Nanobody recognition of a HicB-like antitoxin

The target is a bacterial protein containing a HicB-like antitoxin domain.

Target sequence: MKIEYPAIFDPADEGGYTITFSDFPEAISEGDTIEEANYNAIEVLDLTLKSRMEDNEIIPLPHSESGGNVHMIAPDVNIQAALLVKLNRGDRKFSDLARTLGTSWPAVSRLEDPKHWPSLRQLDKIAAALGKRLVLSLE

Starting nanobody, numbered sequentially along the chain: QLQLVESGGGLVQAGGSLRLSCTASGSTFRMGWFRQGPGKEREFVAVILVKSGKTYYVDSVKGRFTISRDNAKNTLYLQMNSLKSEDTAVYYCAAISRSDLSEYYWGKGTRVTVSS

Predicted structure:
């Protein structure tokens, strides 16, 4: 599973871009250049995902989209990590995963905290407990 | 710390109007309105982009609500017309500070009750 969402970068008449996300109506921003627009798209997506996760609101599944104005945006790595755990855990209880990992359920639940920065070892262990393999890439 | 103060909520009959205000204590990059009805999740209502002046609304309020901003007063407005009972909610102002782009800042909310 790749944590990214499609953004639409609409060119503005005065130059620059307006940024919207079809999955997140509240995730709206703007930038003066394509570089600024990319930075601001990441920022508004981070803020939106963090807010929704903290309030236990619905997070749409990541999906791919193509198009001339479509830019695939990934949030910061700490949010990606939290969402990978959250979306792959499904209906499993934290207590069941904690037992498998030999740790406490609060320690497991922190892996879904968007403000938490887990270690690679923690991510590798939780991925195995979920029956998954952690695969890393630089793009 | 950015502080947001909402005002203008109250009790109003269906079909009536209210104007909400939100004053920010510092420079903002982006401001908007959210609302939370009884037993519901907080939902997006409207946003205004500071640079372009473009506005976006949730479909259920299009044509009835108008977001605007007074840059000199650092104040955000929501003009709510043709109010319906489904608009009953606590309305929150939300902003991203220009000096701290890492967090949303939220007001305490202002209650709007629409009676039938």
């Amino acid at each position: 599973m790749k944590i990214e969402y499609p953004a639409i970068f609409d060119p503005a008449d005065e130059g620059g871009y307006t940024i919207t996300f079809s999955d997140f109506p509240e995730a709206i921003s703007e930038g003066d250049t394509i570089e600024e627009a990319n930075y601001n798209a990441i920022e508004v997506l981070d803020l939106t995902l963090k807010s929704r996760m903290e309030d236990n609101e619905i997070i749409p599944l990541p999906h791919s989209e193509s198009g001339g104005n479509v830019h695939m945006i990934a949030p910061d790595v700490n949010i990606q990590a939290a969402l990978l755990v959250k979306l792959n855990r499904g209906d499993r209880k934290f207590s069941d995963l904690a037992r498998t990992l030999g740790t406490s359920w609060p320690a497991v639940s922190r892996l879904e905290d968007p403000k938490h920065w887990p270690s690679l070892r923690q991510l590798d262990k939780i991925a195995a407990a979920l029956g998954k393999r952690l695969v890393l890439s630089l793009e | 710390q950015l502080q947001l103060v909402e005002s203008g909520g109250g009790l109003v009959q269906a079909g009536g109007s209210l104007r909400l205000s939100c004053t920010a204590s510092g420079s903002t990059f982006r401001m908007g309105w959210f609302r939370q009805g009884p037993g519901k999740e907080r939902e997006f209502v409207a946003v205004i982009l500071v640079k372009s002046g473009k506005t976006y609304y949730v479909d259920s309020v299009k044509g009835r609500f108008t977001i605007s901003r007074d840059n000199a007063k650092n104040t955000l407005y929501l003009q709510m017309n043709s109010l319906k009972s489904e608009d009953t909610a606590v309305y929150y102002c939300a902003a991203i500070s220009r000096s701290d782009l890492s967090e949303y800042y939220w007001g305490k909310g202002t209650r709007v009750t629409v009676s039938s």

None of these binders has been made or assayed; their structures and binding outcomes are all computed predictions.

Variant 1. After the substitution of binder leucine 49 to isoleucine, the nanobody is predicted to lose affinity relative to the starting design, which remains the incumbent. Leu49 rests against target Ile28, Ser29 and Glu30, three consecutive residues of a strand. With isoleucine, no reliable bound structure emerges. The two side chains are isomers, so the loss suggests that shape matters here: isoleucine branches closer to the backbone and may fit the strand less well.

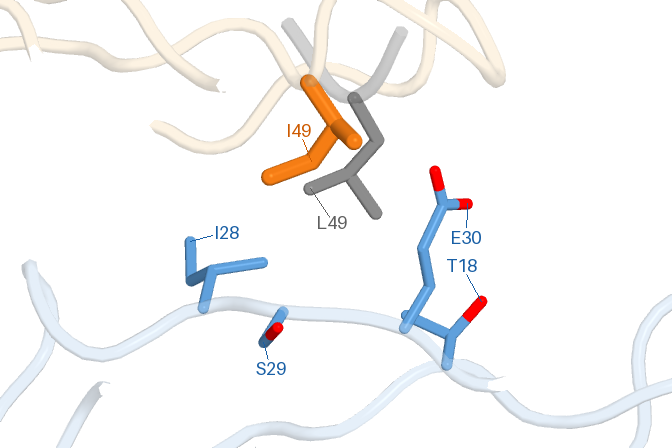
Binder leucine 49 to isoleucine, with the old side chain in gray, the new one in orange, and target Thr18, Ile28, Ser29 and Glu30 in blue. Throughout, dashed lines are the polar contacts of just the one model drawn; the description keeps to bonds found in a majority of the models.

Variant 2. After the change of leucine 49 to asparagine, the binder likely binds far more loosely than the incumbent. Again the complex cannot be modelled with confidence. Asparagine branches where leucine does but ends in a polar amide, which is costly to withdraw from water and is probably a poor partner for target Ile28. Leucine stays.

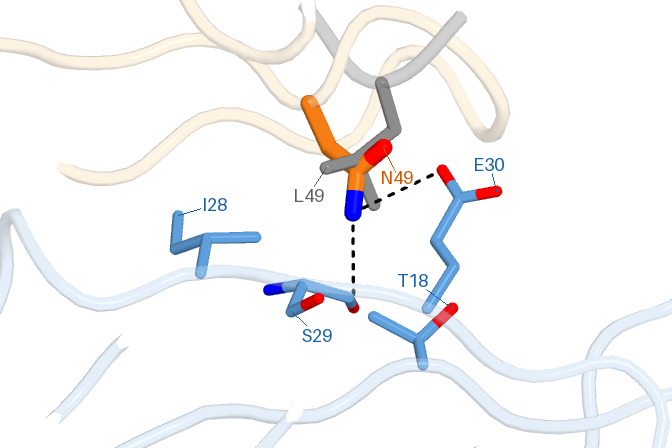
Binder leucine 49 to asparagine, with target Thr18, Ile28, Ser29 and Glu30.

Variant 3. The short version for binder serine 52 to aspartate: likely worse binding than the incumbent. Ser52 hydrogen-bonds to target Glu30 through both its backbone and its hydroxyl. The aspartate variant has no dependable binding geometry to inspect, but repulsion between the new carboxylate and that of Glu30 is a reasonable inference. The substitution is dropped.

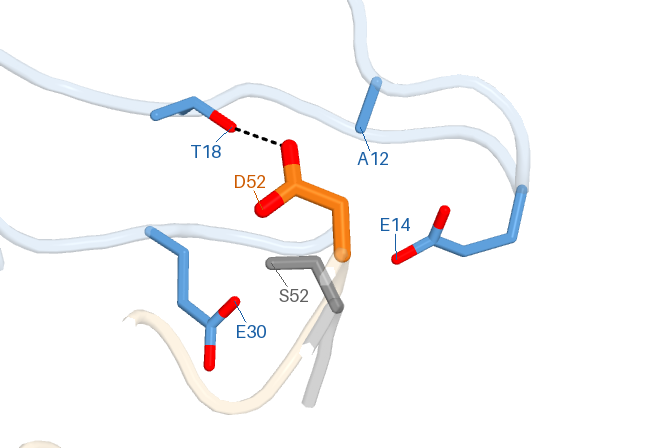
Binder serine 52 to aspartate, with target Ala12, Glu14, Thr18 and Glu30.

Variant 4. With binder lysine 51 changed to tyrosine, predicted binding strength seems lower than for the incumbent. Lys51 forms a salt bridge with target Asp32, while its backbone hydrogen-bonds to target Glu30. How the tyrosine variant sits on the target is uncertain. A neutral ring cannot reproduce the ion pair, which may account for the loss, and lysine is retained.

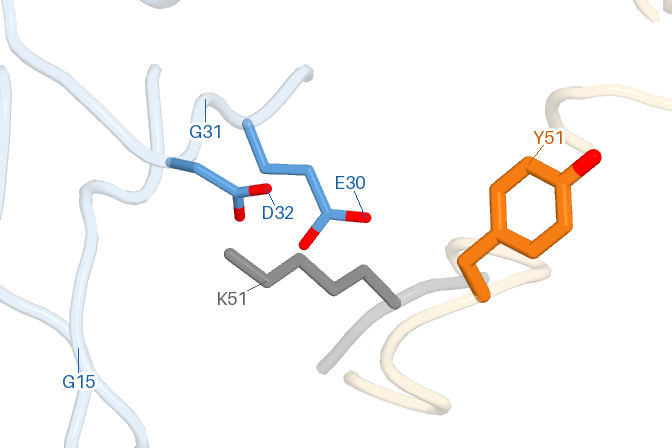
Binder lysine 51 to tyrosine, with target Gly15, Glu30, Gly31 and Asp32.

Variant 5. The substitution is binder serine 102 to glutamine. Predicted affinity for the target: roughly maintained. The backbone of Ser102 hydrogen-bonds to target Lys50, whereas Gln102 only grazes the helical residues Glu43, Leu47 and Lys50. Elsewhere, binder Arg30 trades a hydrogen bond to the backbone of target Glu26 for one to Ser29, and binder Lys51 gains a salt bridge with target Glu36. These shifts may offset one another, and the incumbent stands.

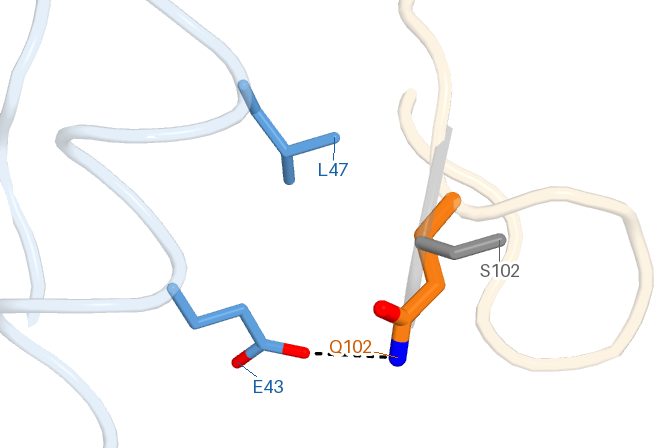
Binder serine 102 to glutamine, with target Glu43 and Leu47.

Variant 6. After the substitution of glutamate 103 to tyrosine, the binder is expected to show near parity in affinity with the incumbent. Glu103 makes a salt bridge with target Lys115; the tyrosine merely brushes that lysine and target Leu47. The ion pair may be worth little, as is common where water competes for both charges. The variant is not adopted.

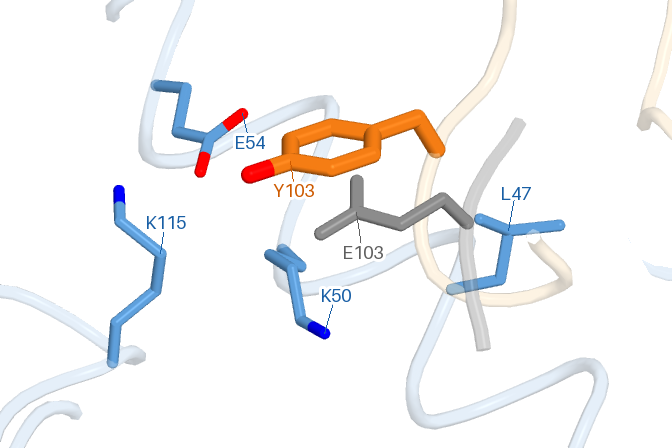
Binder glutamate 103 to tyrosine, with target Leu47, Lys50, Glu54 and Lys115.

Variant 7. After the change of glutamate 103 to glutamine, the binder likely binds much as before. Glutamine preserves the size of glutamate without its charge, giving up the bridge to target Lys115 for a glancing contact with target Leu47. That two such different replacements are tolerated strengthens the inference that the bridge is dispensable. The incumbent is unchanged.

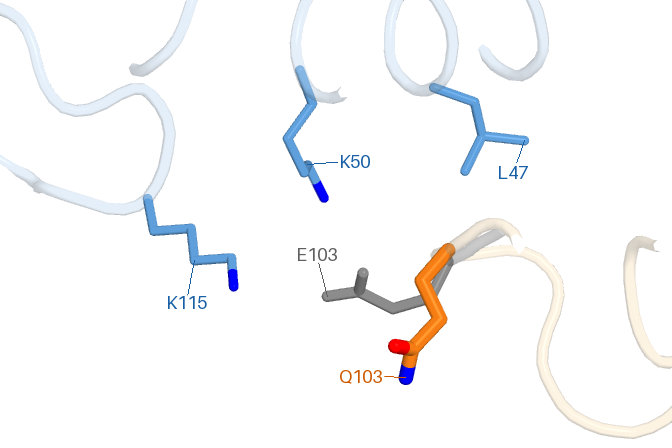
Binder glutamate 103 to glutamine, with target Leu47, Lys50 and Lys115.

Variant 8. In brief, for binder tyrosine 56 to lysine: likely better binding. Tyr56 lies across target Thr18, Thr20 and Ile28, while lysine keeps only the contact with Ile28. Binder Phe29 now meets target Glu30. Meanwhile binder Arg30 loses its hydrogen bond to the backbone of target Glu26, binder Phe34 its packing against that residue, and binder Lys54 its hydrogen bond to target Thr18. These contacts do not readily explain a gain, though an added positive charge may suit so acidic a site. This variant becomes the incumbent.

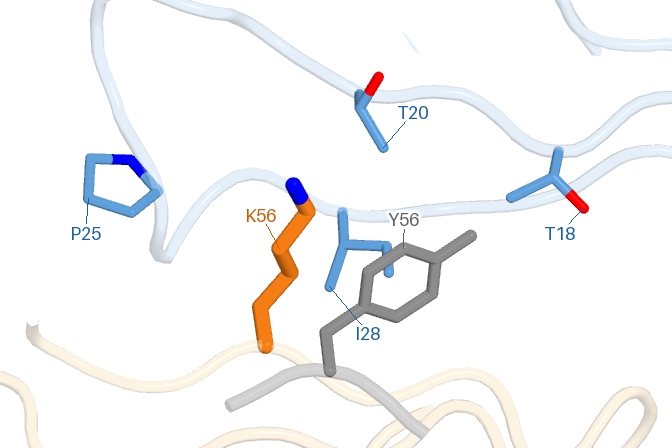
Binder tyrosine 56 to lysine, with target Thr18, Thr20, Pro25 and Ile28.

Variant 9. With binder phenylalanine 29 changed to tyrosine, modelled binding strength seems lower than for the new incumbent. Packing against target Glu30 gives way to a hydrogen bond with target Ser29. Binder Arg30 also regains its bond to the backbone of target Glu26, and binder Lys56 reaches target Pro25. The added hydroxyl may cost more in lost hydration and altered ring packing than these contacts repay. Phenylalanine is kept.

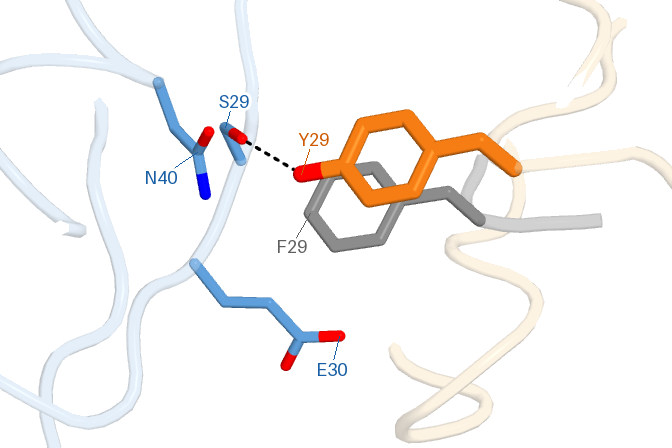
Binder phenylalanine 29 to tyrosine, with target Ser29, Glu30 and Asn40.

Variant 10. The substitution is binder leucine 49 to asparagine, now alongside Lys56. Predicted affinity for the target: greatly worsened. Leucine still covers target Ile28, Ser29 and Glu30 in the incumbent, and asparagine once more leaves no trustworthy bound arrangement. The apparent need for a nonpolar side chain persists in this background, so Leu49 remains.

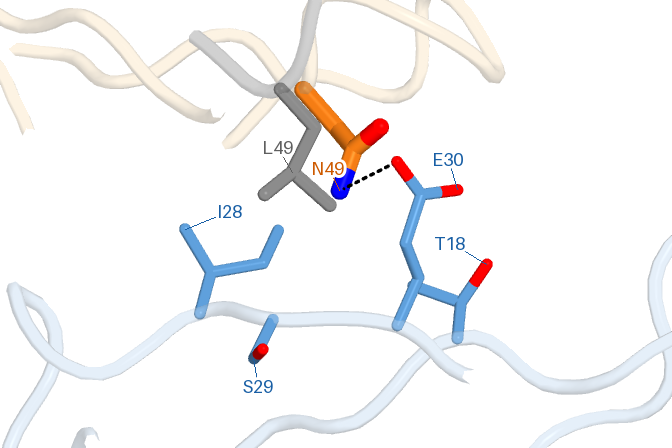
Binder leucine 49 to asparagine, with target Thr18, Ile28, Ser29 and Glu30.

Variant 11. After the substitution of serine 52 to threonine, the binder is predicted to show a loss in affinity relative to the incumbent. Both residues hydrogen-bond to target Glu30, so the contacts leave the difference unexplained. The extra methyl group may crowd its surroundings or disfavor the local loop conformation. Threonine is not carried forward.

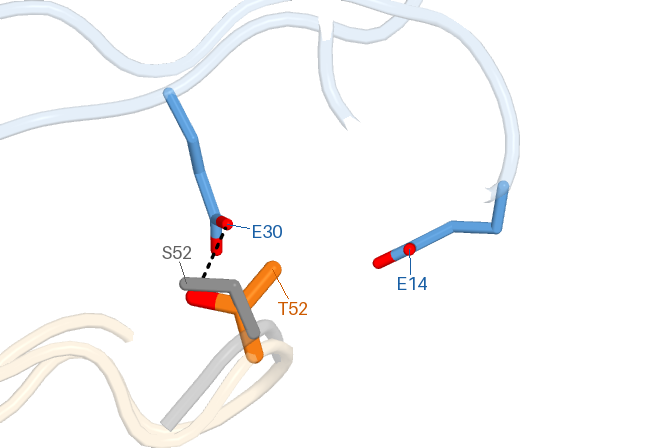
Binder serine 52 to threonine, with target Glu14 and Glu30.

Variant 12. After the change of arginine 30 to glutamine, the binder likely binds far more tightly. Arg30 hydrogen-bonds to the backbone of target Ile28 and leans on Ile28 and Val44. Gln30 gives up Val44, keeps both interactions with Ile28, and adds a hydrogen bond to the backbone of target Glu26. New packing also appears between binder Phe29, Phe34 and Tyr104 and target Ser29, Glu26 and Ser51, respectively. An amide can both donate and accept hydrogen bonds, which suits exposed backbone, and the shorter, neutral side chain may let the surfaces settle together without burying a charge. This variant is the new incumbent.

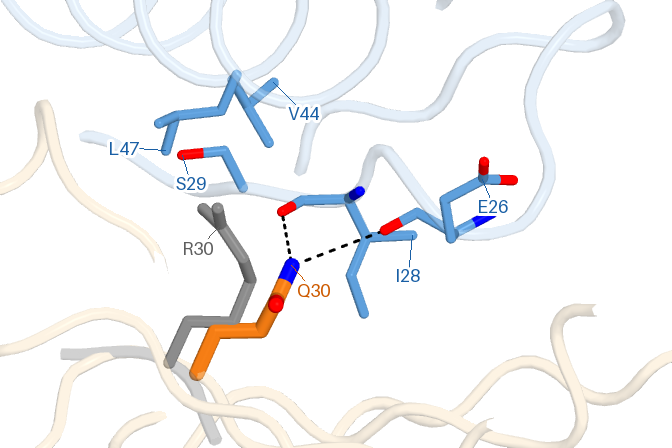
Binder arginine 30 to glutamine, with target Glu26, Ile28, Ser29, Val44 and Leu47.

Variant 13. The short version for binder arginine 98 to glutamate: likely worse binding. Neither residue makes a lasting contact with the target, so there is no direct explanation. The charge reversal could weaken long-range attraction to the acidic site, or disturb the binder's own loop. The incumbent keeps Arg98.

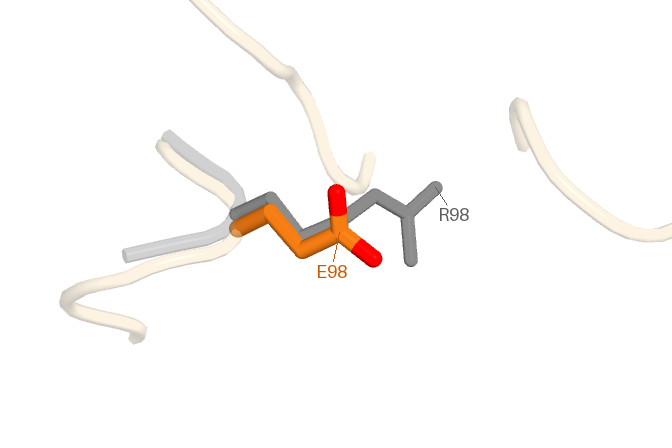
Binder arginine 98 to glutamate, with no target residue near enough to be drawn.

Variant 14. With binder tyrosine 104 changed to glutamate, computed binding strength seems about level with the incumbent. The tyrosine rests on target Leu47 and Ser51, along one face of a helix, and glutamate scarcely reaches either. This packing apparently contributes little, and an added negative charge is not penalized everywhere. With no advantage to the change, Tyr104 stays.

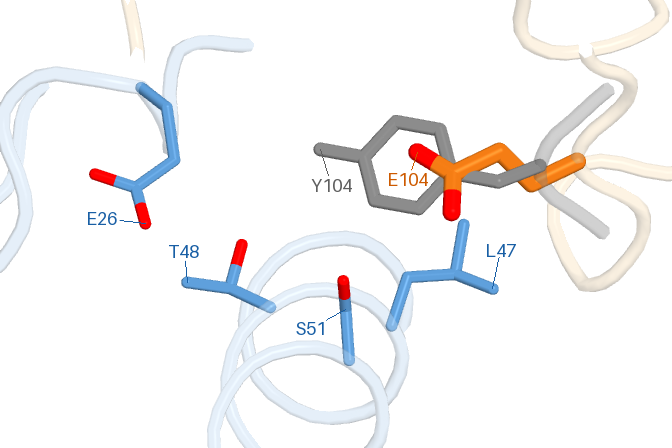
Binder tyrosine 104 to glutamate, with target Glu26, Leu47, Thr48 and Ser51.

Variant 15. The substitution is binder phenylalanine 29 to tyrosine, now beside Gln30. Predicted affinity for the target: worsened. Phe29 lies against target Ser29 and Glu30, whereas tyrosine hydrogen-bonds to Ser29 and to the backbone of Glu30. Binder Lys56 also loses contact with target Ile28. As in variant 9, hydrogen bonds appear to be a poor exchange for the packing of the plain ring, and the incumbent stands.

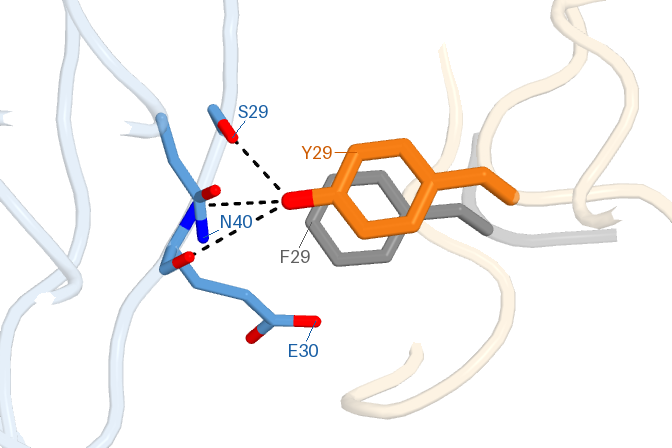
Binder phenylalanine 29 to tyrosine, with target Ser29, Glu30 and Asn40.

Variant 16. After the substitution of serine 52 to alanine, the binder is expected to show a gain in affinity over the incumbent. The hydrogen bond to target Glu30 disappears, and alanine only skims that residue and target Thr18. Binder Lys56 gains packing against target Thr20, while binder Tyr104 parts from target Ser51. Taken with aspartate and threonine, alanine suggests that being small and uncharged matters more here than hydrogen bonding, perhaps because it lets neighboring residues seat well. The substitution is adopted.

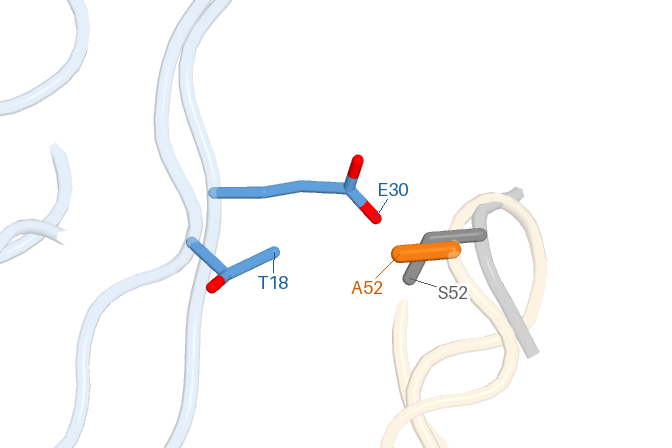
Binder serine 52 to alanine, with target Thr18 and Glu30.

The best design overall combines tyrosine 56 to lysine, arginine 30 to glutamine and serine 52 to alanine. It is predicted to bind far better than the starting nanobody, and its interface is modelled with confidence.

Final sequence: QLQLVESGGGLVQAGGSLRLSCTASGSTFQMGWFRQGPGKEREFVAVILVKAGKTKYVDSVKGRFTISRDNAKNTLYLQMNSLKSEDTAVYYCAAISRSDLSEYYWGKGTRVTVSS

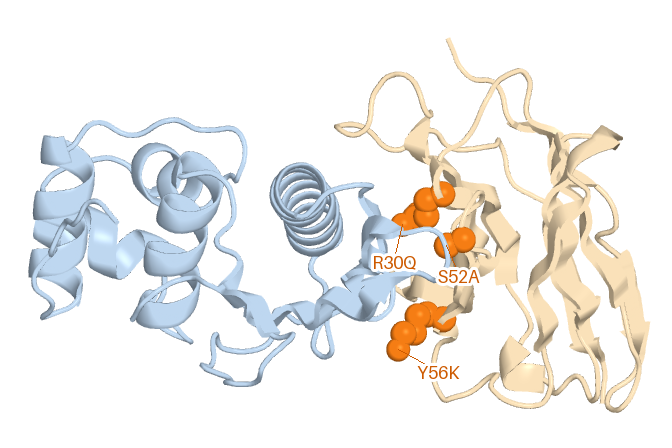
The whole final complex, with the target in pale blue, the binder in pale orange, and the side chains that differ from the start as orange spheres.

The predictions favor a binder that fits closely against the target strand from Ile28 to Glu30. Binder position 30 does much better with glutamine than with arginine, its amide bonding to the backbone of target Glu26 and Ile28. Leucine is preferred at binder position 49 and phenylalanine at 29, both laying nonpolar surface on the strand. Lysine is favored at 51, where it pairs with target Asp32, and at 56, where it lies over target Thr20 and Ile28. Binder position 52 does best with the small, neutral alanine.

Around this core, binder Arg42 pairs with target Asp55, binder Phe44 covers target Pro25 and Glu26, and binder Val47 and Ile96 meet target Ile28 and Leu47, respectively, although no variant probes their importance. Binder positions 102 to 104 tolerate the replacements tried without benefiting from them. The predictions argue against isoleucine and especially asparagine at 49, aspartate or threonine at 52, tyrosine at 29 or 51, and glutamate at 98. Along the strand, they appear to reward side-chain fit more consistently than additional hydrogen bonds.